# Designing a minibinder against nucleoside-triphosphatase MU439_06580

The target is the archaeal nucleoside-triphosphatase MU439_06580.

Target sequence: MPENYLVTGSPGVGKTTVVDKVVSELEERGLAVGGVFCPEIREAGRRRGFQIKDIMDGETKVLAHEEQEGGPKVGRYRVNVGNVDILSDKAIGNALKKSDVILIDEIAPMEVYSQRFKERTWEALDSMKPLFGVVHKRSETGFIGDVKGRSDVVVVEVDRENRDELPGRLVGMLI

Starting binder: MTPKEKLDMAQNVVAGSLDNTESDYIDNVANGGDPDERRDLERTIAALAEAKEILREVQRAYDAAQ

Co-folded model of the target and the binder:
Amino acid sequence: MPENYLVTGSPGVGKTTVVDKVVSELEERGLAVGGVFCPEIREAGRRRGFQIKDIMDGETKVLAHEEQEGGPKVGRYRVNVGNVDILSDKAIGNALKKSDVILIDEIAPMEVYSQRFKERTWEALDSMKPLFGVVHKRSETGFIGDVKGRSDVVVVEVDRENRDELPGRLVGMLI
Amino acid sequence: MTPKEKLDMAQNVVAGSLDNTESDYIDNVANGGDPDERRDLERTIAALAEAKEILREVQRAYDAAQ
């Protein structure tokens, strides 16, 4: 029985809202959610980059930023691979030990530059703990393709027709 | 890196860049941003889409040679 549920979808389709609703409902039921998520950094309405954040303790580091010096580039953002290594190792490691449900948002091109992120994500997928997350829609090869190809992973595409009902369905599969 | 690992990385970078650039385009349109920047984003999206198709053809050729 699969215990790994990932959502995917186009930019702006409502994936963040689905994730927020699932996490809120799990927490309302008294479940501990651990792991990582990656909120945007915005200034005057313009996106400047992304953070990586530990959901259990709120620690945040820069994931990628257009003013980041050095690191690989995805779009106009350079990835701080060291920050992703450190934050994902701690946050996913602690989730494996202490959480009831593991969140990984997002398994995507910027994050997979981090070897520690890949290792901890794979370990989380192998674990017996329920996992919920987001996987990049357009990425079909490499680590991201391997995640999507696992027999114990279910990928659900978010669209305008299902996004309001999907959180309840996902919570039901995770409890 | 092996040739397969390089090809996988290139495809993922192009896929990620395409989504980020499309999202930046959507933000520009929604917020009434600089029209010159919007035009540059459109050109970048088109170039990335072409690069993505080229990499898919390279992937097929690589797979056929294995």

All structures and binding effects here are computed predictions, and none is an experimental measurement.

## Helix 1 and the target's loops

The first variant combines p.Asn12Ile and p.Leu18Asp, and is expected to be a far stronger binder than the starting design. Binder Asn12 only grazes the target, whereas Ile12 settles against target Pro109, Thr141 and Ile144, a largely nonpolar patch suited to a branched hydrocarbon. Binder Asp18 keeps leucine's contact with target Arg138 and adds a salt bridge. Either mutation could drive the gain, and both carry forward.

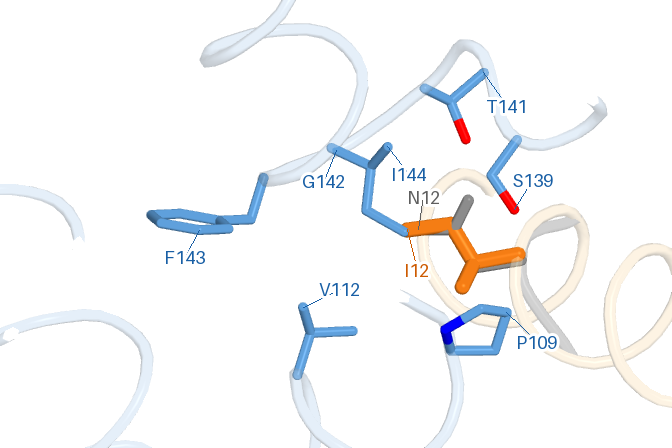
The p.Asn12Ile site, with the old side chain gray, the new one orange, and target residues including Pro109, Thr141 and Ile144 blue. Only one of the repeated predictions is pictured each time, with dashes for its possible hydrogen bonds; a bond that most other predictions lack is treated as absent in the text.

Adding p.Asn20Phe and p.Ile26Arg is predicted to improve binding. Where binder Asn20 rests against target Tyr77, Phe20 also reaches Phe50, Val74 and Met110. Binder Arg26 just brushes target Pro11, while isoleucine had no lasting contact. Burying the aromatic ring among hydrophobic neighbours seems the likelier explanation, though it is not tested alone. Both mutations stay.

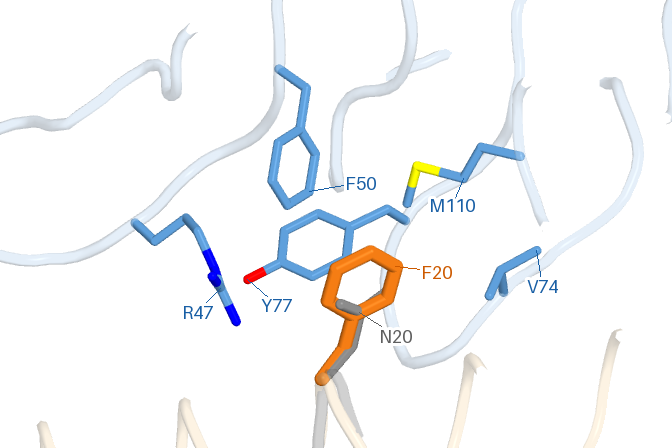
The p.Asn20Phe site with target Arg47, Phe50, Val74, Tyr77 and Met110.

## Around target Arg46, Arg47 and Arg76

With p.Asp24Val and p.Glu37Tyr, the variant comes out far behind in the prediction. In the best design so far, binder Asp24 forms salt bridges with target Arg47 and Arg76, and binder Glu37 with Arg46 and Arg76. The variant cannot be placed reliably, so its contacts are unknown. Removing both acids from such a positive surface is a plausible cause, and neither mutation is kept.

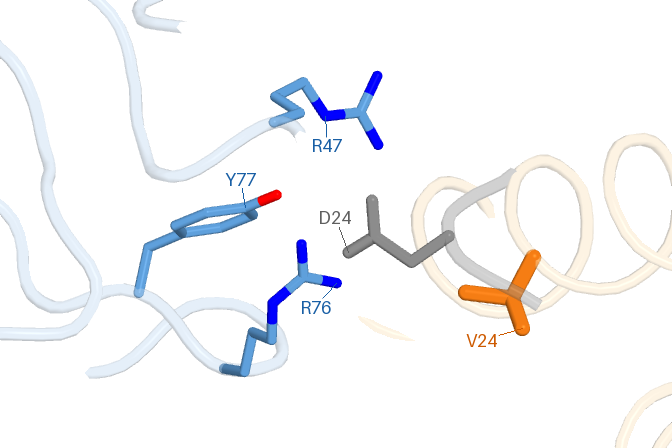
The p.Asp24Val site with target Arg47, Arg76 and Tyr77.

The combination of p.Thr21Val, p.Glu37Phe and p.Leu48Phe outperforms the best design so far in silico. Binder Phe37 trades glutamate's salt bridges for packing against target Gly45 and Arg46, where exposed backbone and a long side chain can support a flat ring. Binder Val21 loses a faint contact with target Gly75, and position 48 stays off the interface. Elsewhere, binder Gln11 gains a hydrogen bond to target Thr141. The credit cannot be divided, and all three carry forward.

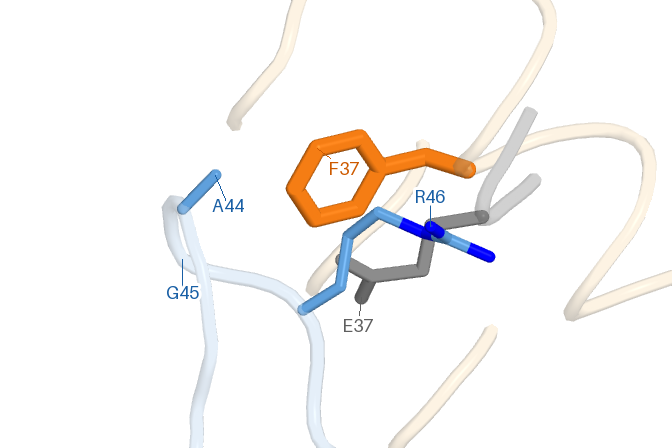
The p.Glu37Phe site with target Ala44, Gly45 and Arg46, the old binder overlaid on the new pose.

## Target Arg138, Thr141 and the wider binding face

Next, p.Gln11His with p.Ala15Gln is expected to reduce affinity. Binder His11 still touches target Thr141 but loses the hydrogen bond. Binder Gln15 gains one to target Arg138 while giving up alanine's contact with Ser139. The new bond apparently does not repay the losses, and the pair is dropped.

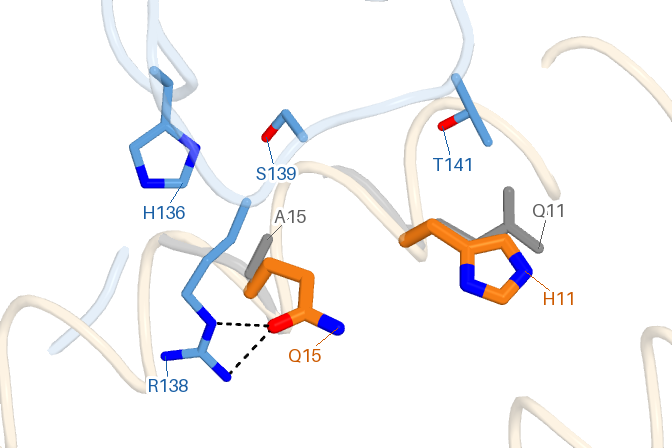
The p.Ala15Gln and p.Gln11His sites with target His136, Arg138, Ser139 and Thr141.

Restoring two starting residues through p.Arg26Ile and p.Phe37Glu is predicted to impair binding severely. Binder Arg26 by now donates a hydrogen bond to the backbone of target Pro11, which isoleucine cannot do. Binder Glu37 regains its salt bridges but loses the ring's contact with target Gly45, and binder Gln11 loses its bond to target Thr141. The cause is not isolated, but extra salt bridges clearly guarantee nothing. Arg26 and Phe37 remain.

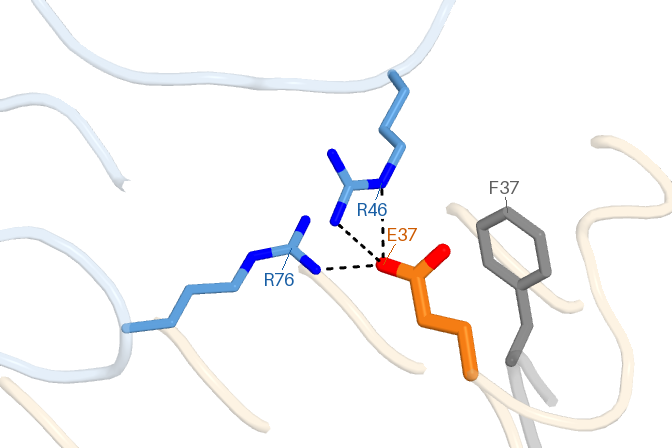
The p.Phe37Glu site with target Arg46 and Arg76, the old binder overlaid on the new pose.

A variant carrying p.Asp8Ala, p.Phe20Tyr and p.Asp40Ser underperforms heavily in silico and is discarded. With no dependable model of its complex, only the old contacts offer clues. Binder Asp8 lies against target Thr141 and Gly142, and binder Asp40 pairs with target Arg46 and Arg76. Losing those contacts could hurt, as could pushing tyrosine's hydroxyl into the hydrophobic site around binder position 20.

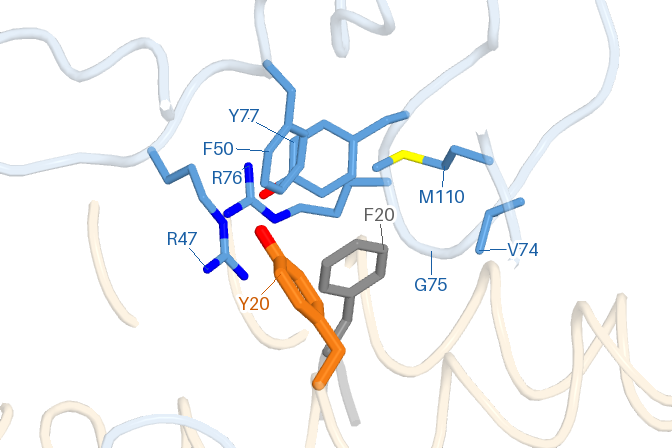
The p.Phe20Tyr site with target Phe50, Val74, Tyr77 and Met110, the variant overlaid on the earlier pose.

## The patch at target Pro109 and Ile144

Together, p.Ile12Tyr, p.Asp36Asn and p.Glu50Met leave predicted affinity about the same. Binder Tyr12 retains isoleucine's packing partners and adds hydrogen bonds to the backbone of target Thr141, Phe143 and Ile144. Binder Asn36 still touches target Arg46, while Met50 loses the salt bridge to target Lys73. Gains and losses may cancel, or all may be small. None is adopted.

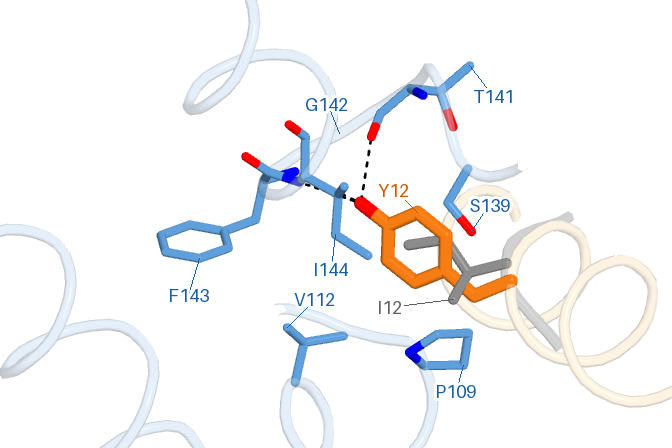
The p.Ile12Tyr site with target Pro109, Val112, Thr141, Phe143 and Ile144.

The variant with p.Asp8Leu and p.Ile12Arg is expected to be a much weaker binder and is set aside. Its position on the target is uncertain. Since tyrosine fits at binder position 12, arginine's charge in a nonpolar patch is a likelier problem than its bulk. Replacing binder Asp8 beside target Thr141 and Gly142 may also contribute.

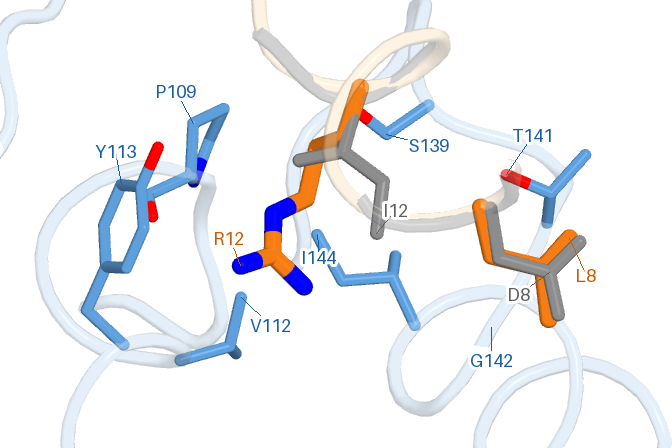
The p.Ile12Arg and p.Asp8Leu sites with target Pro109, Val112, Thr141, Gly142 and Ile144, the variant overlaid on the earlier pose.

## Beside target Pro11

Introducing p.Ser23Arg and p.Glu50Lys makes little difference in the prediction. Binder Ser23 hydrogen-bonds to target Arg47; Arg23 instead touches target Pro11 and forms a salt bridge with target Glu40, but brings positive charge close to Arg47. Binder Lys50 loses the pairing with target Lys73. These effects may offset each other, and neither mutation is retained.

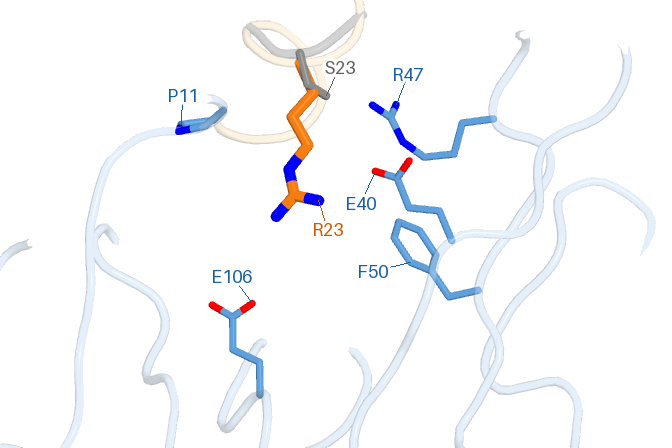
The p.Ser23Arg site with target Pro11, Glu40 and Arg47.

Pairing p.Gln11Leu with p.Glu22Met is expected to reduce affinity sharply. Binder Leu11 cannot replace glutamine's hydrogen bond and scarcely reaches target Thr141. Binder Met22 loses both the contact with target Pro11 and the salt bridge to Arg138. Each swap removes a polar interaction without adding packing, which probably explains the result. Both are dropped.

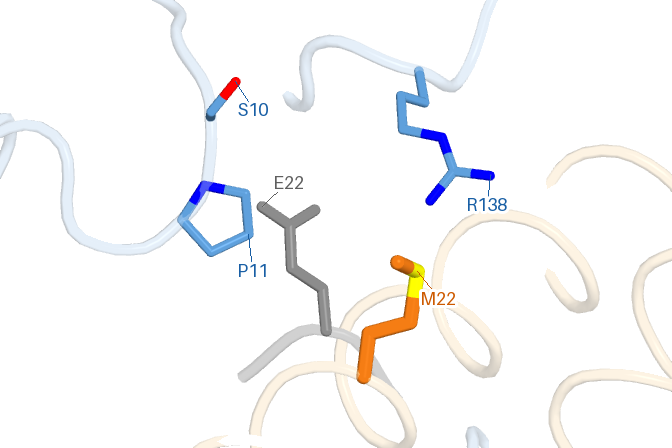
The p.Glu22Met site with target Ser10, Pro11 and Arg138.

With p.Arg26Met and p.Asp36Thr, the variant comes out level in silico and is not taken forward. Binder Met26 leans on target Pro11 instead of bonding to its backbone, and binder Thr36 maintains contact with target Arg46. The hydrogen bond from Arg26 therefore looks replaceable.

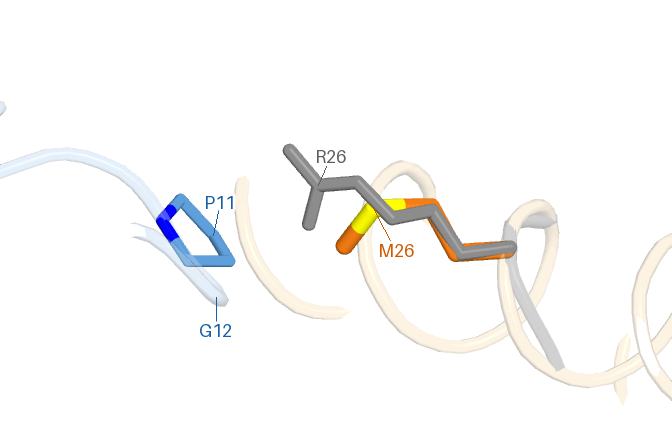
The p.Arg26Met site with target Pro11 and Gly12.

## The middle of helix 1 and target Arg138

Combining p.Ala15Met and p.Asp18Leu is predicted to impair binding greatly, so neither stays. Binder Met15 touches target Arg138 but not Ser139, and binder Leu18 gives up the salt bridge to Arg138. Binder Lys52 also ends up near that arginine, an unfavorable meeting of like charges. Alongside the first variant, this suggests that Asp18 matters, although it never changes alone.

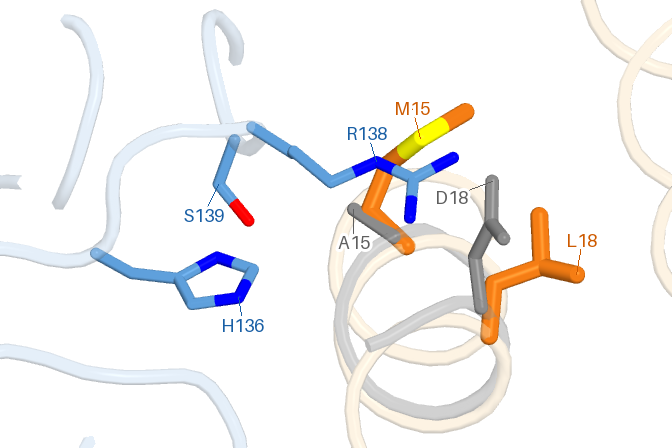
The p.Ala15Met and p.Asp18Leu sites with target His136, Arg138 and Ser139.

The set p.Met9Ala, p.Ala15Glu and p.Phe20Ile comes out behind in the prediction and is not kept. Binder Ala9 no longer reaches target Val112 and Tyr113. Binder Ile20 holds target Val74 and Tyr77 but loses the ring's other partners, including Phe50 and Met110. The lost hydrophobic contact probably outweighs a new hydrogen bond from binder Glu15 to target Ser139.

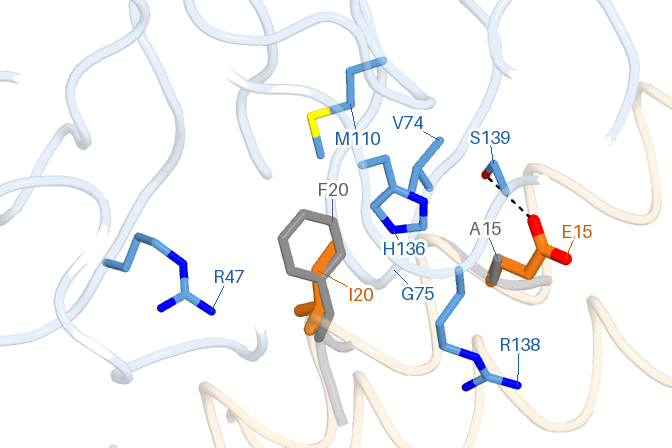
The p.Phe20Ile and p.Ala15Glu sites with target Val74, Met110, Arg138 and Ser139.

For p.Ala15Arg with p.Asp19Glu, expected affinity is essentially unchanged, and neither is adopted. Binder Arg15 keeps alanine's contacts with target Arg138 and Ser139, so size alone is unlikely to explain the earlier results at this position. Binder Glu19 preserves the hydrogen bond to target His136 but loses the salt bridge to Arg138, which appears dispensable in this combination.

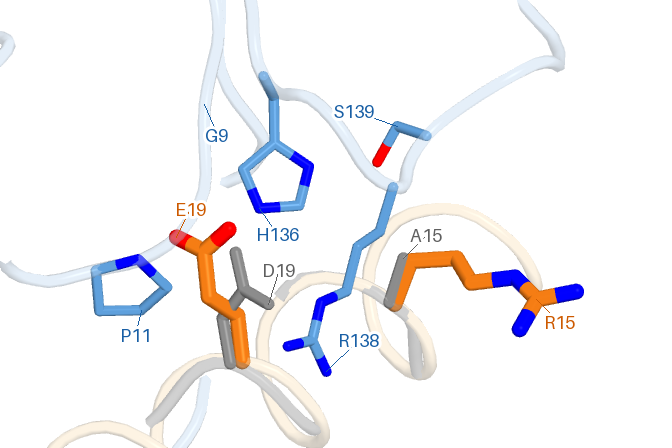
The p.Asp19Glu and p.Ala15Arg sites with target Pro11, His136, Arg138 and Ser139.

## The whole interface

The best design overall is the fourth variant, carrying p.Asn12Ile, p.Leu18Asp, p.Asn20Phe, p.Thr21Val, p.Ile26Arg, p.Glu37Phe and p.Leu48Phe. Its interface is modelled with confidence, and it is expected to be a far stronger binder than the start.

Final binder: MTPKEKLDMAQIVVAGSDDFVESDYRDNVANGGDPDFRRDLERTIAAFAEAKEILREVQRAYDAAQ

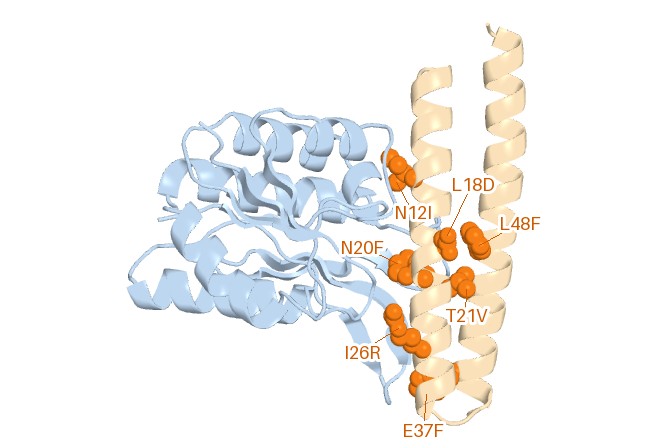
The final complex, with the target pale blue, the binder pale orange, and side chains that differ from the start as orange spheres.

Although these mutations are only assessed in groups, the predictions favor two hydrophobic anchors on binder helix 1: isoleucine or possibly tyrosine at position 12, against target Pro109 and Ile144, and phenylalanine at 20, among target Phe50, Val74, Tyr77 and Met110. Binder Met9 and Phe37 extend the packing.

Around those anchors, they favor acids at binder positions 18 and 22 for target Arg138, and at 24 and 40 for the cluster of target Arg46, Arg47 and Arg76. They also favor keeping binder Asp8 and the hydrogen-bonding Gln11 beside target Thr141. Binder positions 23, 36 and 50 look more forgiving. The changes to avoid, on these predictions, are a positive charge at 12, replacing Phe20 with tyrosine or isoleucine, and trading the polar contacts at 11, 18, 22 or 24 for hydrophobic side chains.